# Shaping a minibinder for lipoprotein LpqN

This site on lipoprotein LpqN, from an unclassified Brachybacterium, mixes exposed strand edges with hydrophobic side chains and scattered charges. A binder must satisfy backbone hydrogen bonds and cover greasy surface without crowding it or burying an unpaired charge.

The target, possibly one domain of the protein: MQLAVAQPRVDGRFRANVVVTVQRFGPEFTLEAARAGLEQRKASLPELEELGTGEIEIEGTTWIASEYGYTQPGRPTVVQAARYAVIDRGGVAADVLEIVGSCGAESADEEIETVRAIQDSLQLTLD

The starting 64-residue binder: MPRLIFWRPLLPGASVELRDDEVILRVDGRTVRVKVPRDDFVFVGVVRSEEDRRRFLERVRSES

This is the structural model for those sequences.
């Protein structure tokens, strides 16, 4: 399950966007596994520039948070902010929340705060 | 206020609601809420697969 929001298309401008993903895994899936997956994905990115990675707590939930830039050949540099949390479901499953915001490096000073605000606002409720 | 742009049709039993600066998605017994603090962000849609996410991101990059 994924939810996406993005800026309108404007020629010559990277569309800032935020994509939320919720996936269910077996109960053995941990935040450490999510961190390892994130680091493996970052290692595959061209011209990666690490800006900061750590853990943050939001309303009692621990998130892995990582911000970084990367540049594909012939393309503008992209800045990404990625956050991961793992929610235990009574020992029978793990729900993984992923929030990835992306913006162009040329507009990151203006857009990254919006991306972070969207990320900070996420609420997941199970019925 | 976010505006609605569908990238794919919503699935049966899914609903999306836009209120003020909030996007609310209900699907498969889950409610996801985010606040979009700027009017220049729009709801793009709901995707179910990683391949669809990849296509969305490629489309955003190539059309920008």
């Amino acid at each position: 399950m994924q939810l996406a929001v993005a800026q309108p298309r404007v020629d010559g401008r990277f569309r800032a966007n935020v994509v939320v993903t919720v996936q269910r895994f077996g109960p053995e899936f941990t935040l450490e596994a999510a961190r390892a997956g994130l680091e493996q994905r970052k290692a595959s990115l061209p011209e990666l520039e690490e800006l900061g990675t750590g853990e943050i707590e939001i309303e009692g939930t621990t998130w892995i948070a990582s911000e970084y830039g990367y540049t594909q050949p012939g393309r503008p540099t992209v800045v990404q902010a990625a956050r991961y949390a793992v929610i235990d479901r009574g020992g029978v499953a793990a729900d993984v929340l992923e929030i990835v915001g992306s913006c162009g490096a040329e507009s990151a000073d203006e857009e990254i705060e919006t991306v972070r605000a969207i990320q900070d606002s996420l609420q997941l409720t199970l019925d | 206020m976010p505006r609605l742009i569908f990238w794919r049709p919503l699935l049966p039993g899914a609903s999306v609601e836009l209120r003020d600066d909030e996007v609310i998605l209900r699907v498969d017994g889950r409610t996801v809420r985010v606040k979009v603090p700027r009017d220049d962000f729009v709801f793009v849609g709901v995707v179910r697969s990683e391949e669809d996410r990849r296509r969305f991101l490629e489309r955003v990059r190539s059309e920008s």

All structures and binding verdicts here are computed, and none is measured. Each variant is built on the current lead and compared with it. Residues belong to the binder unless marked as the target's.

## V47F+R53Q

Q: What do V47F in a loop and R53Q in the helix do?

A: Predicted binding is about the same. F47 keeps its backbone bond to target Q2 and adds packing on target A4. Q53 trades the salt bridge with target E98 for a hydrogen bond to target Q2, so that charge pair appears dispensable here.

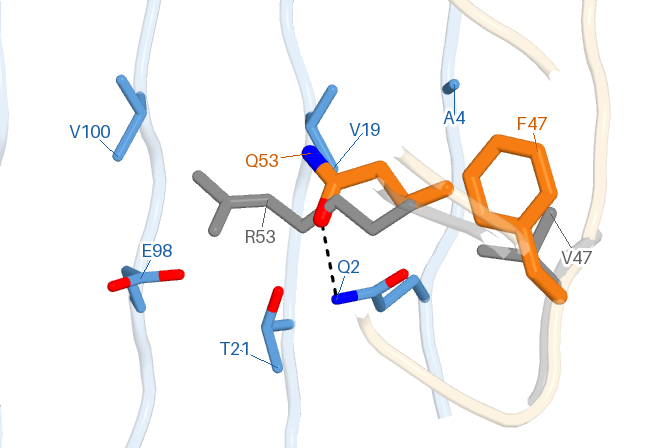
R53Q and V47F near target Q2, A4 and E98, with old side chains gray, new ones orange and target residues blue. Each close-up shows one of several predicted models, with close polar atoms joined by dashes; some don't hold up in repeat predictions, and the text doesn't count them.

## F41S+V60I

Q: How does F41S in strand 5 fare with V60I in the helix?

A: The calculation disfavors the pair and finds no reliable placement. F41 had lain across target V5, A6, Q7, A16, N17, T114 and I118, while V60 touched target R15. Small, polar serine probably cannot replace that ring, though its effect is not isolated.

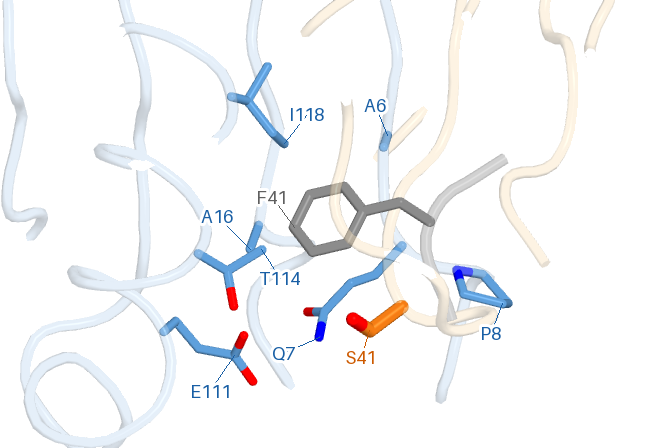
F41S, overlaid on the earlier pose, near target A6, Q7 and I118.

## L25V+V34L

Q: What follows from L25V in strand 3 and V34L in strand 4?

A: This variant is predicted to bind better and becomes the current lead. L34 keeps valine's contacts with target I118 and L122 and also reaches target V20, plausibly filling a hydrophobic hollow. Position 25 shifts from target M1 to L3, so either replacement may contribute.

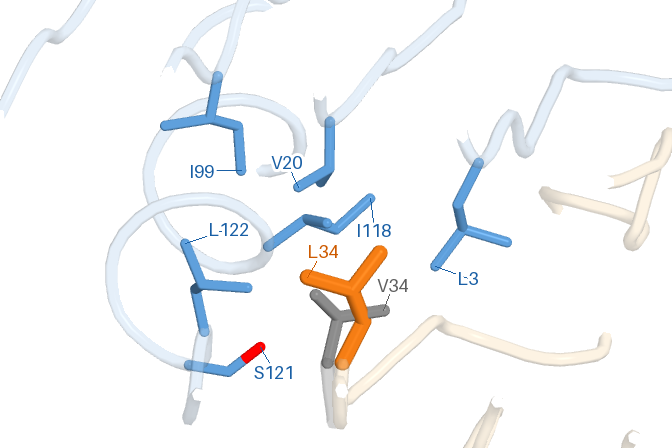
V34L among target V20, I118 and L122.

## V36F+P37Y

Q: What happens when V36F+P37Y puts rings in the loop after strand 4?

A: The calculation has no real preference. F36 touches target V5 and I118 as valine did, and Y37 adds target A117 to proline's contacts with target T114 and I118. The extra bulk seems to fit without helping.

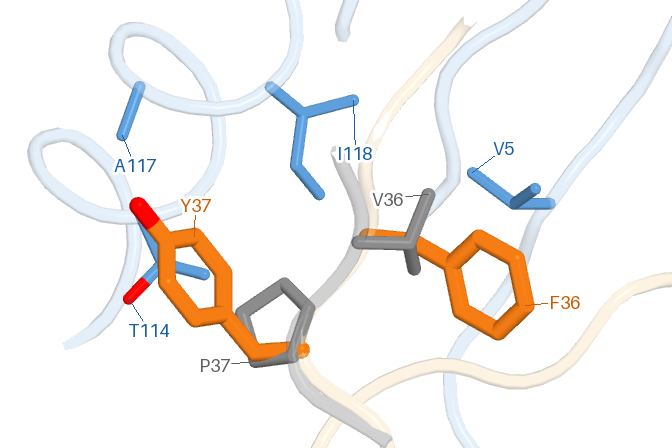
P37Y and V36F beside target V5, T114, A117 and I118.

## T31L+S64D

Q: How about T31L in strand 4 with S64D at the tail?

A: Predicted binding holds level. Position 31 bonds to target T125 through its backbone, which leucine supplies equally well. D64 gains a salt bridge with target R9, perhaps worth little at a mobile chain end.

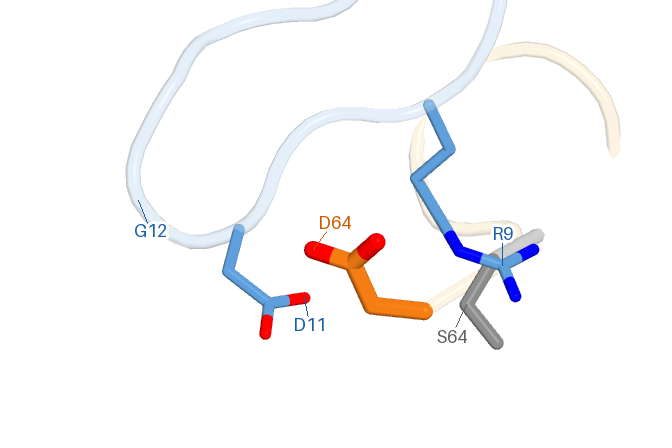
S64D near target R9 and D11.

## L34T+D40E+V47K

Q: What comes of L34T in strand 4 with the loop replacements D40E+V47K?

A: The variant is predicted to bind far worse, with no dependable pose. D40 had only grazed the target, and V47 had bonded to and packed on target Q2. The likeliest cost is putting shorter, polar threonine where L34 met target V20, I118 and L122.

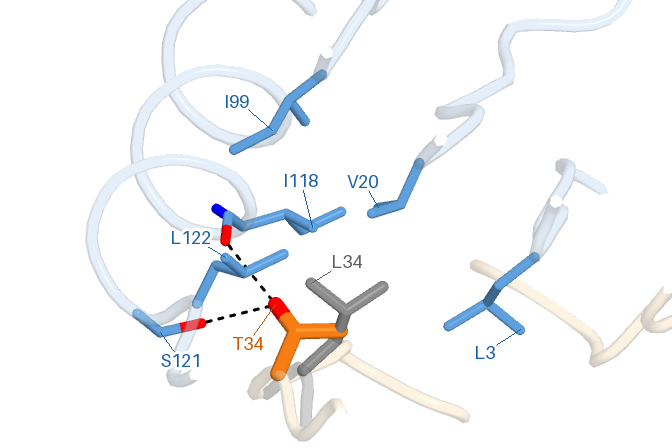
L34T facing target V20, I118 and L122.

## W7F+V27L+K35R

Q: How is W7F in a loop received, alongside V27L and K35R in strands 3 and 4?

A: The calculation favors this trio, making it the current lead. Position 7 has no lasting target contact before or after, L27 still packs on target M1, and R35 keeps lysine's packing and backbone bond with target S121. Nearby, V46 takes over target L3 from F43, but the contacts do not explain the gain.

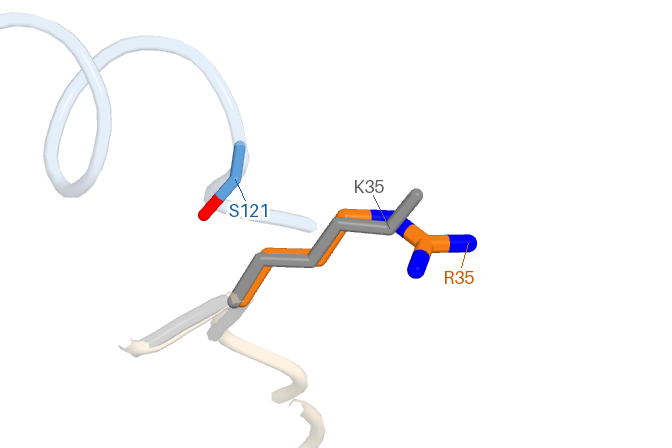
K35R beside target S121.

## F41W+V44F

Q: What do the larger strand 5 side chains of F41W+V44F do?

A: They leave predicted binding about where it was. W41 covers the same surface as phenylalanine. F44 exchanges packing on target A4 and V5 for target R15, and G45 loses its backbone bond to target A4, so gains and losses may cancel.

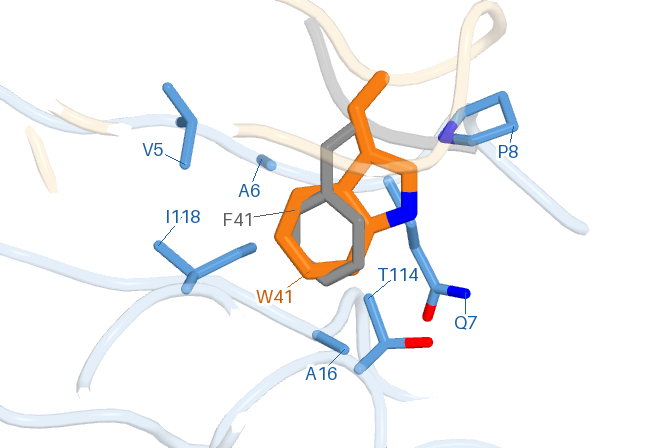
F41W near target V5, A6, Q7 and I118.

## R35K+E63L

Q: What if R35K restores lysine in strand 4 while E63L alters the tail?

A: Neither design is clearly favored. K35 meets target S121 just as arginine did, suggesting either will serve. Position 63 moves its packing and backbone bond from target R9 to R15.

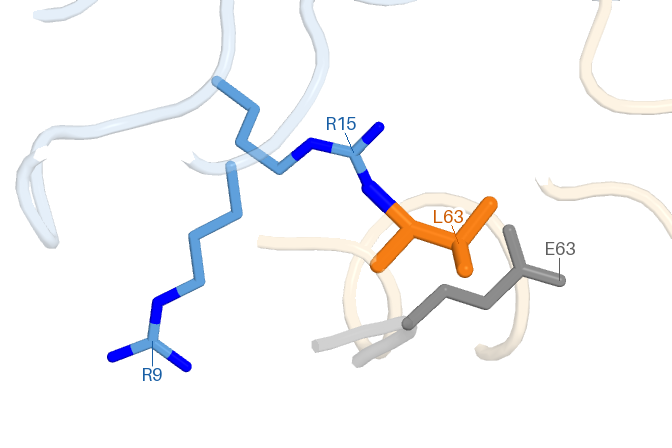
E63L near target R9 and R15.

## L27W+P37L+E50L

Q: How does L27W in strand 3 fare with P37L in a loop and E50L in the helix?

A: The calculation strongly disfavors them and yields no trustworthy complex. L27 had packed on target M1 and P37 on target T114 and I118, while E50 hardly reached the target. Tryptophan may crowd its site, or leucine may suit the loop poorly; the causes cannot be separated.

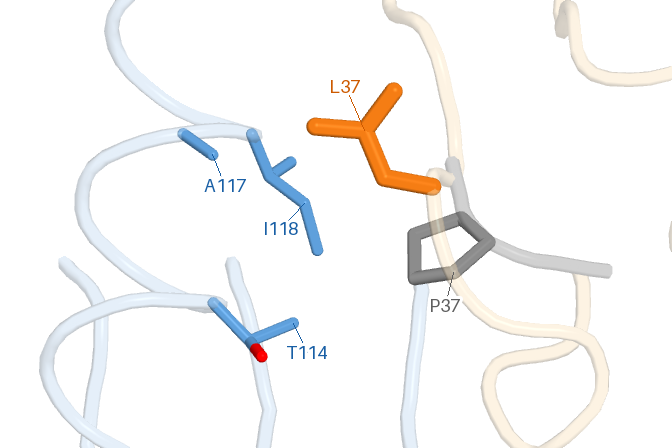
P37L near target T114, A117 and I118.

## V23M+S64L

Q: What about V23M in strand 3 and S64L at the tail?

A: Predicted binding barely moves. The longer M23 packs on target V5, which valine only brushed, and L64 skims target R9 as serine did. Neither spot seems to reward a larger hydrophobic group.

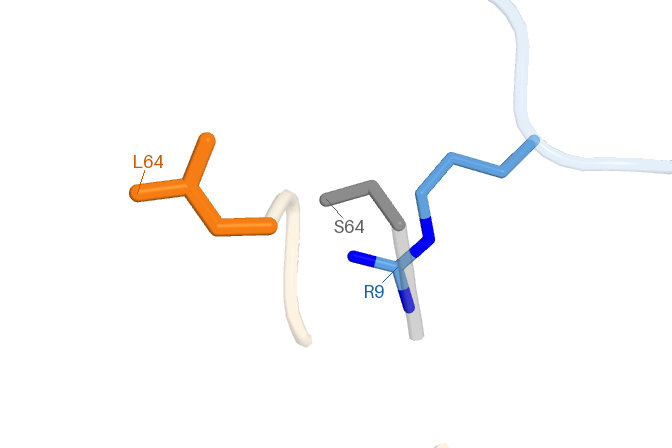
S64L near target R9, with the old binder overlaid on the new pose.

## L34A+R53A

Q: What happens with L34A in strand 4 and R53A in the helix?

A: Binding is predicted to be far worse, and no convincing pose emerges. Alanine lacks leucine's reach toward target V20, I118 and L122, and cannot form R53's salt bridge with target E98. Since the R53Q variant tolerated losing that bridge, position 34 is the stronger suspect.

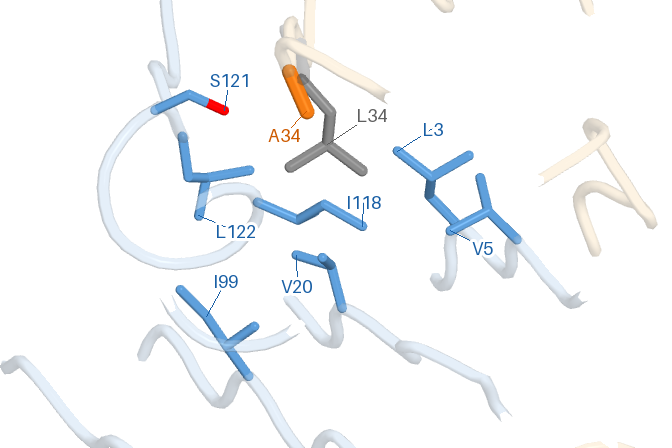
L34A facing target L3, V20, I118 and L122.

## V36Y+G45L

Q: How do V36Y in a loop and G45L in strand 5 turn out?

A: The pair is heavily disfavored by the calculation. Y36 adds target I118 to its contact with target V5, and L45 keeps the backbone bond to target A4. However, the helix loses packing, R53 on target Q2 and F56 on target L3 and A4. Phenylalanine was tolerated at 36, so leucine in glycine's place may be pushing the helix away.

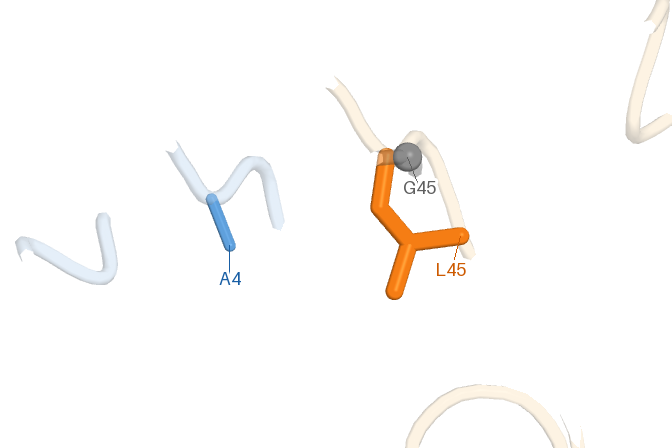
G45L beside target A4.

## V32L+P37L

Q: What results from V32L in strand 4 with P37L in the following loop?

A: This variant is predicted to bind worse. L32 keeps target M1 and swaps target L3 for V20, V22 and L124, while position 37 slides from target T114 to A117. Broader contact is no guarantee. P37L now appears in two disfavored variants, though never alone.

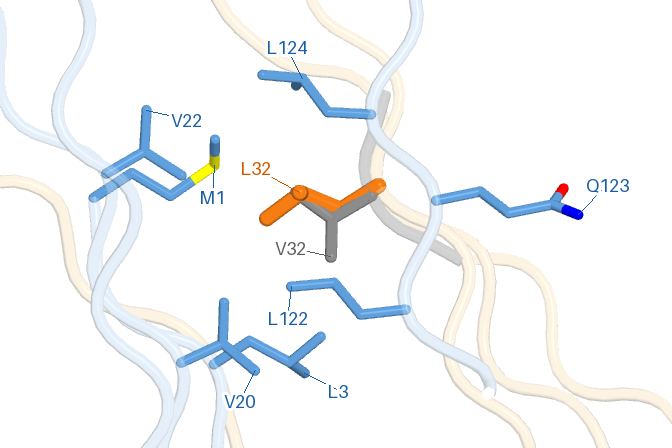
V32L among target M1, V20, V22 and L124.

## R35H+V42F

Q: What do R35H and V42F do in strands 4 and 5?

A: The calculation rates them about even with the current lead. H35 preserves the contacts with target S121, and F42 keeps its backbone bond to target A6 while adding packing on target P8. R53's bridge to target E98 disappears, again without evident cost.

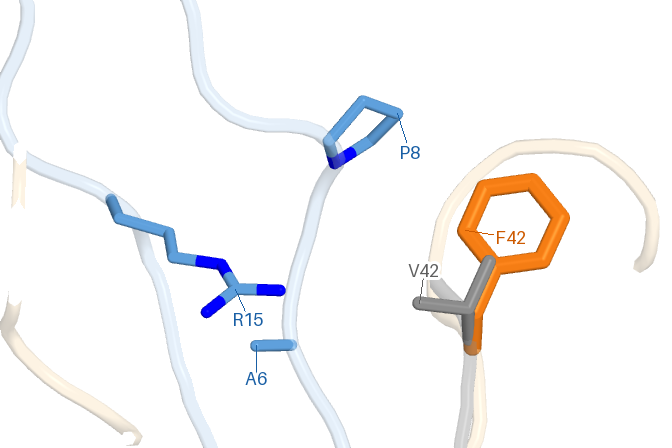
V42F near target A6, P8 and R15.

## L27Y+R35A

Q: How does L27Y in strand 3 combine with R35A in strand 4?

A: The calculation disfavors the combination. Y27 still touches target M1, but neighboring R30 no longer does. A35 keeps the backbone bond to target S121 and loses the packing that lysine, arginine and histidine all supplied. Either the ring's bulk or alanine's shortness could be responsible.

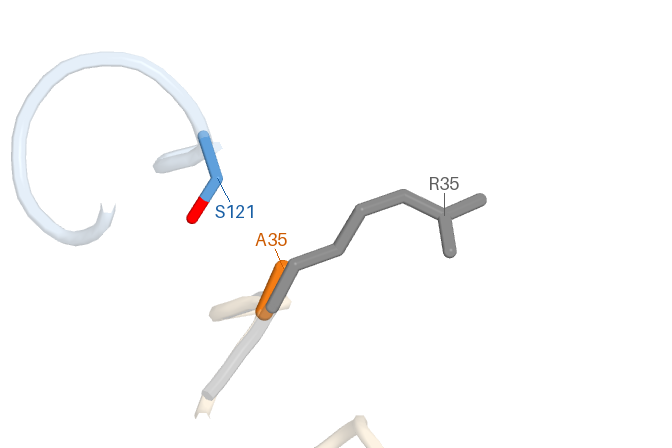
R35A beside target S121.

## V32I+D40S

Q: What follows from V32I in strand 4 and D40S in the loop before strand 5?

A: Better binding is predicted, and this becomes the current lead. I32 keeps target M1 and trades target L3 for L124, while L34 picks up target L3. S40 gives up aspartate's hydrogen bond to target Q7, and F41 now bonds to the backbone of target A6 instead of packing on it. Strand 5 appears to have slipped into a new pairing, and neither replacement can be credited alone.

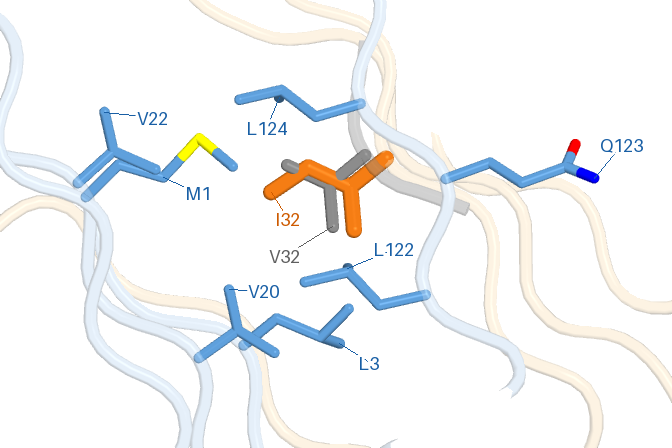
V32I among target M1, L3 and L124.

## M1G+F41W+V44F

Q: What does F41W+V44F do on this background, joined by M1G at the binder's N terminus?

A: The variant is favored by the calculation and becomes the current lead. Position 1 stays clear of the target. W41 keeps the backbone bond to target A6 but drops packing on target P8. F44 packs on target M1 and L3, where valine made only glancing contact. This pair was neutral earlier, so the shifted strand may have given F44 a better seat, although M1G could also matter.

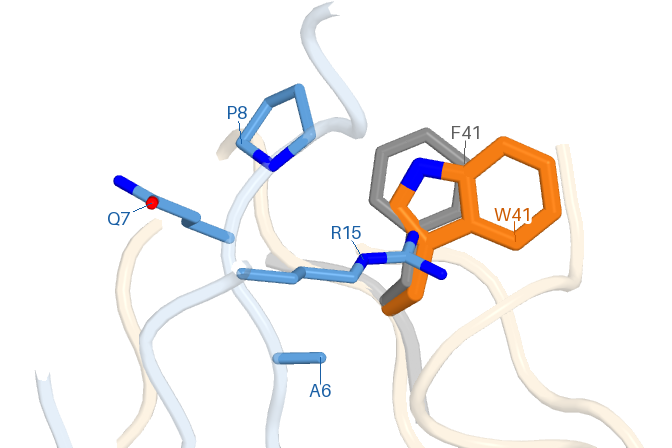
F41W near target A6, Q7 and P8.

## L34A+E63F

Q: How does L34A in strand 4 fare with E63F at the tail?

A: It is predicted to bind worse. A34 loses leucine's packing on target L3, V20, I118 and L122, whereas F63 keeps the backbone bond to target R15. As in the other variants that shrink L34, an underfilled hollow is the probable cause.

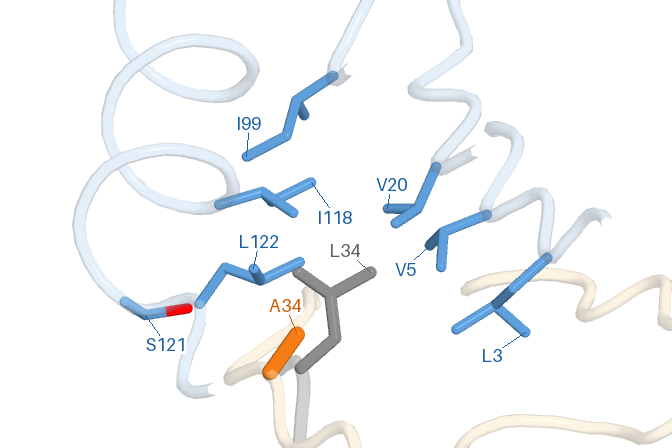
L34A near target L3, V20, I118 and L122.

## The final design

The best design is the M1G+F41W+V44F variant, which also carries L25V+V34L, W7F+V27L+K35R and V32I+D40S. It is predicted to bind far better than the start, with a confidently modelled interface.

Its sequence: GPRLIFFRPLLPGASVELRDDEVIVRLDGRTIRLRVPRDSWVFFGVVRSEEDRRRFLERVRSES

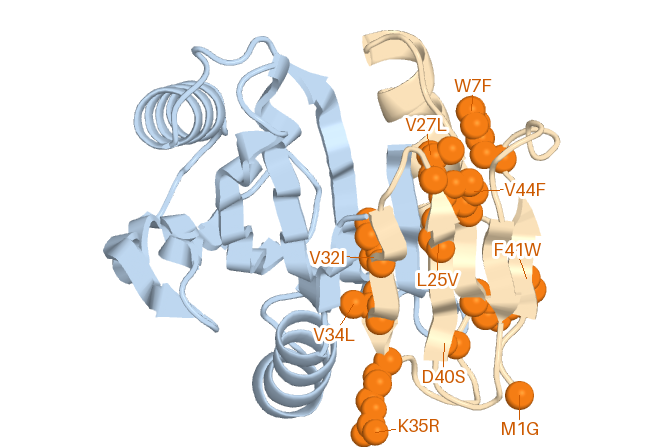
The final complex, with the target pale blue, the binder pale orange and side chains that differ from the start as orange spheres.

## What this target wants

The predictions favor backbone pairing along two target edges. G29, T31, R33 and R35 bond to target D127, T125, Q123 and S121, while W41, F43 and G45 bond to target A6, A4 and Q2.

Between those edges, they favor hydrophobic side chains of fitting size. The clearest case is leucine at 34, against target L3, V20, I118 and L122. V25, L27, I32 and F44 cover target M1, L3 and L124. The favored designs also keep an aromatic ring at 41, glycine at 45 and a side chain at 35 long enough to rest on target S121.

Salt bridges seem secondary where tested: losing the one to target E98 or adding one to target R9 changes little. The predictions argue most consistently against alanine or threonine at 34. Serine at 41, large rings at 27, alanine at 35 and leucine at 32, 37 or 45 also merit caution, though each was tried only alongside other replacements.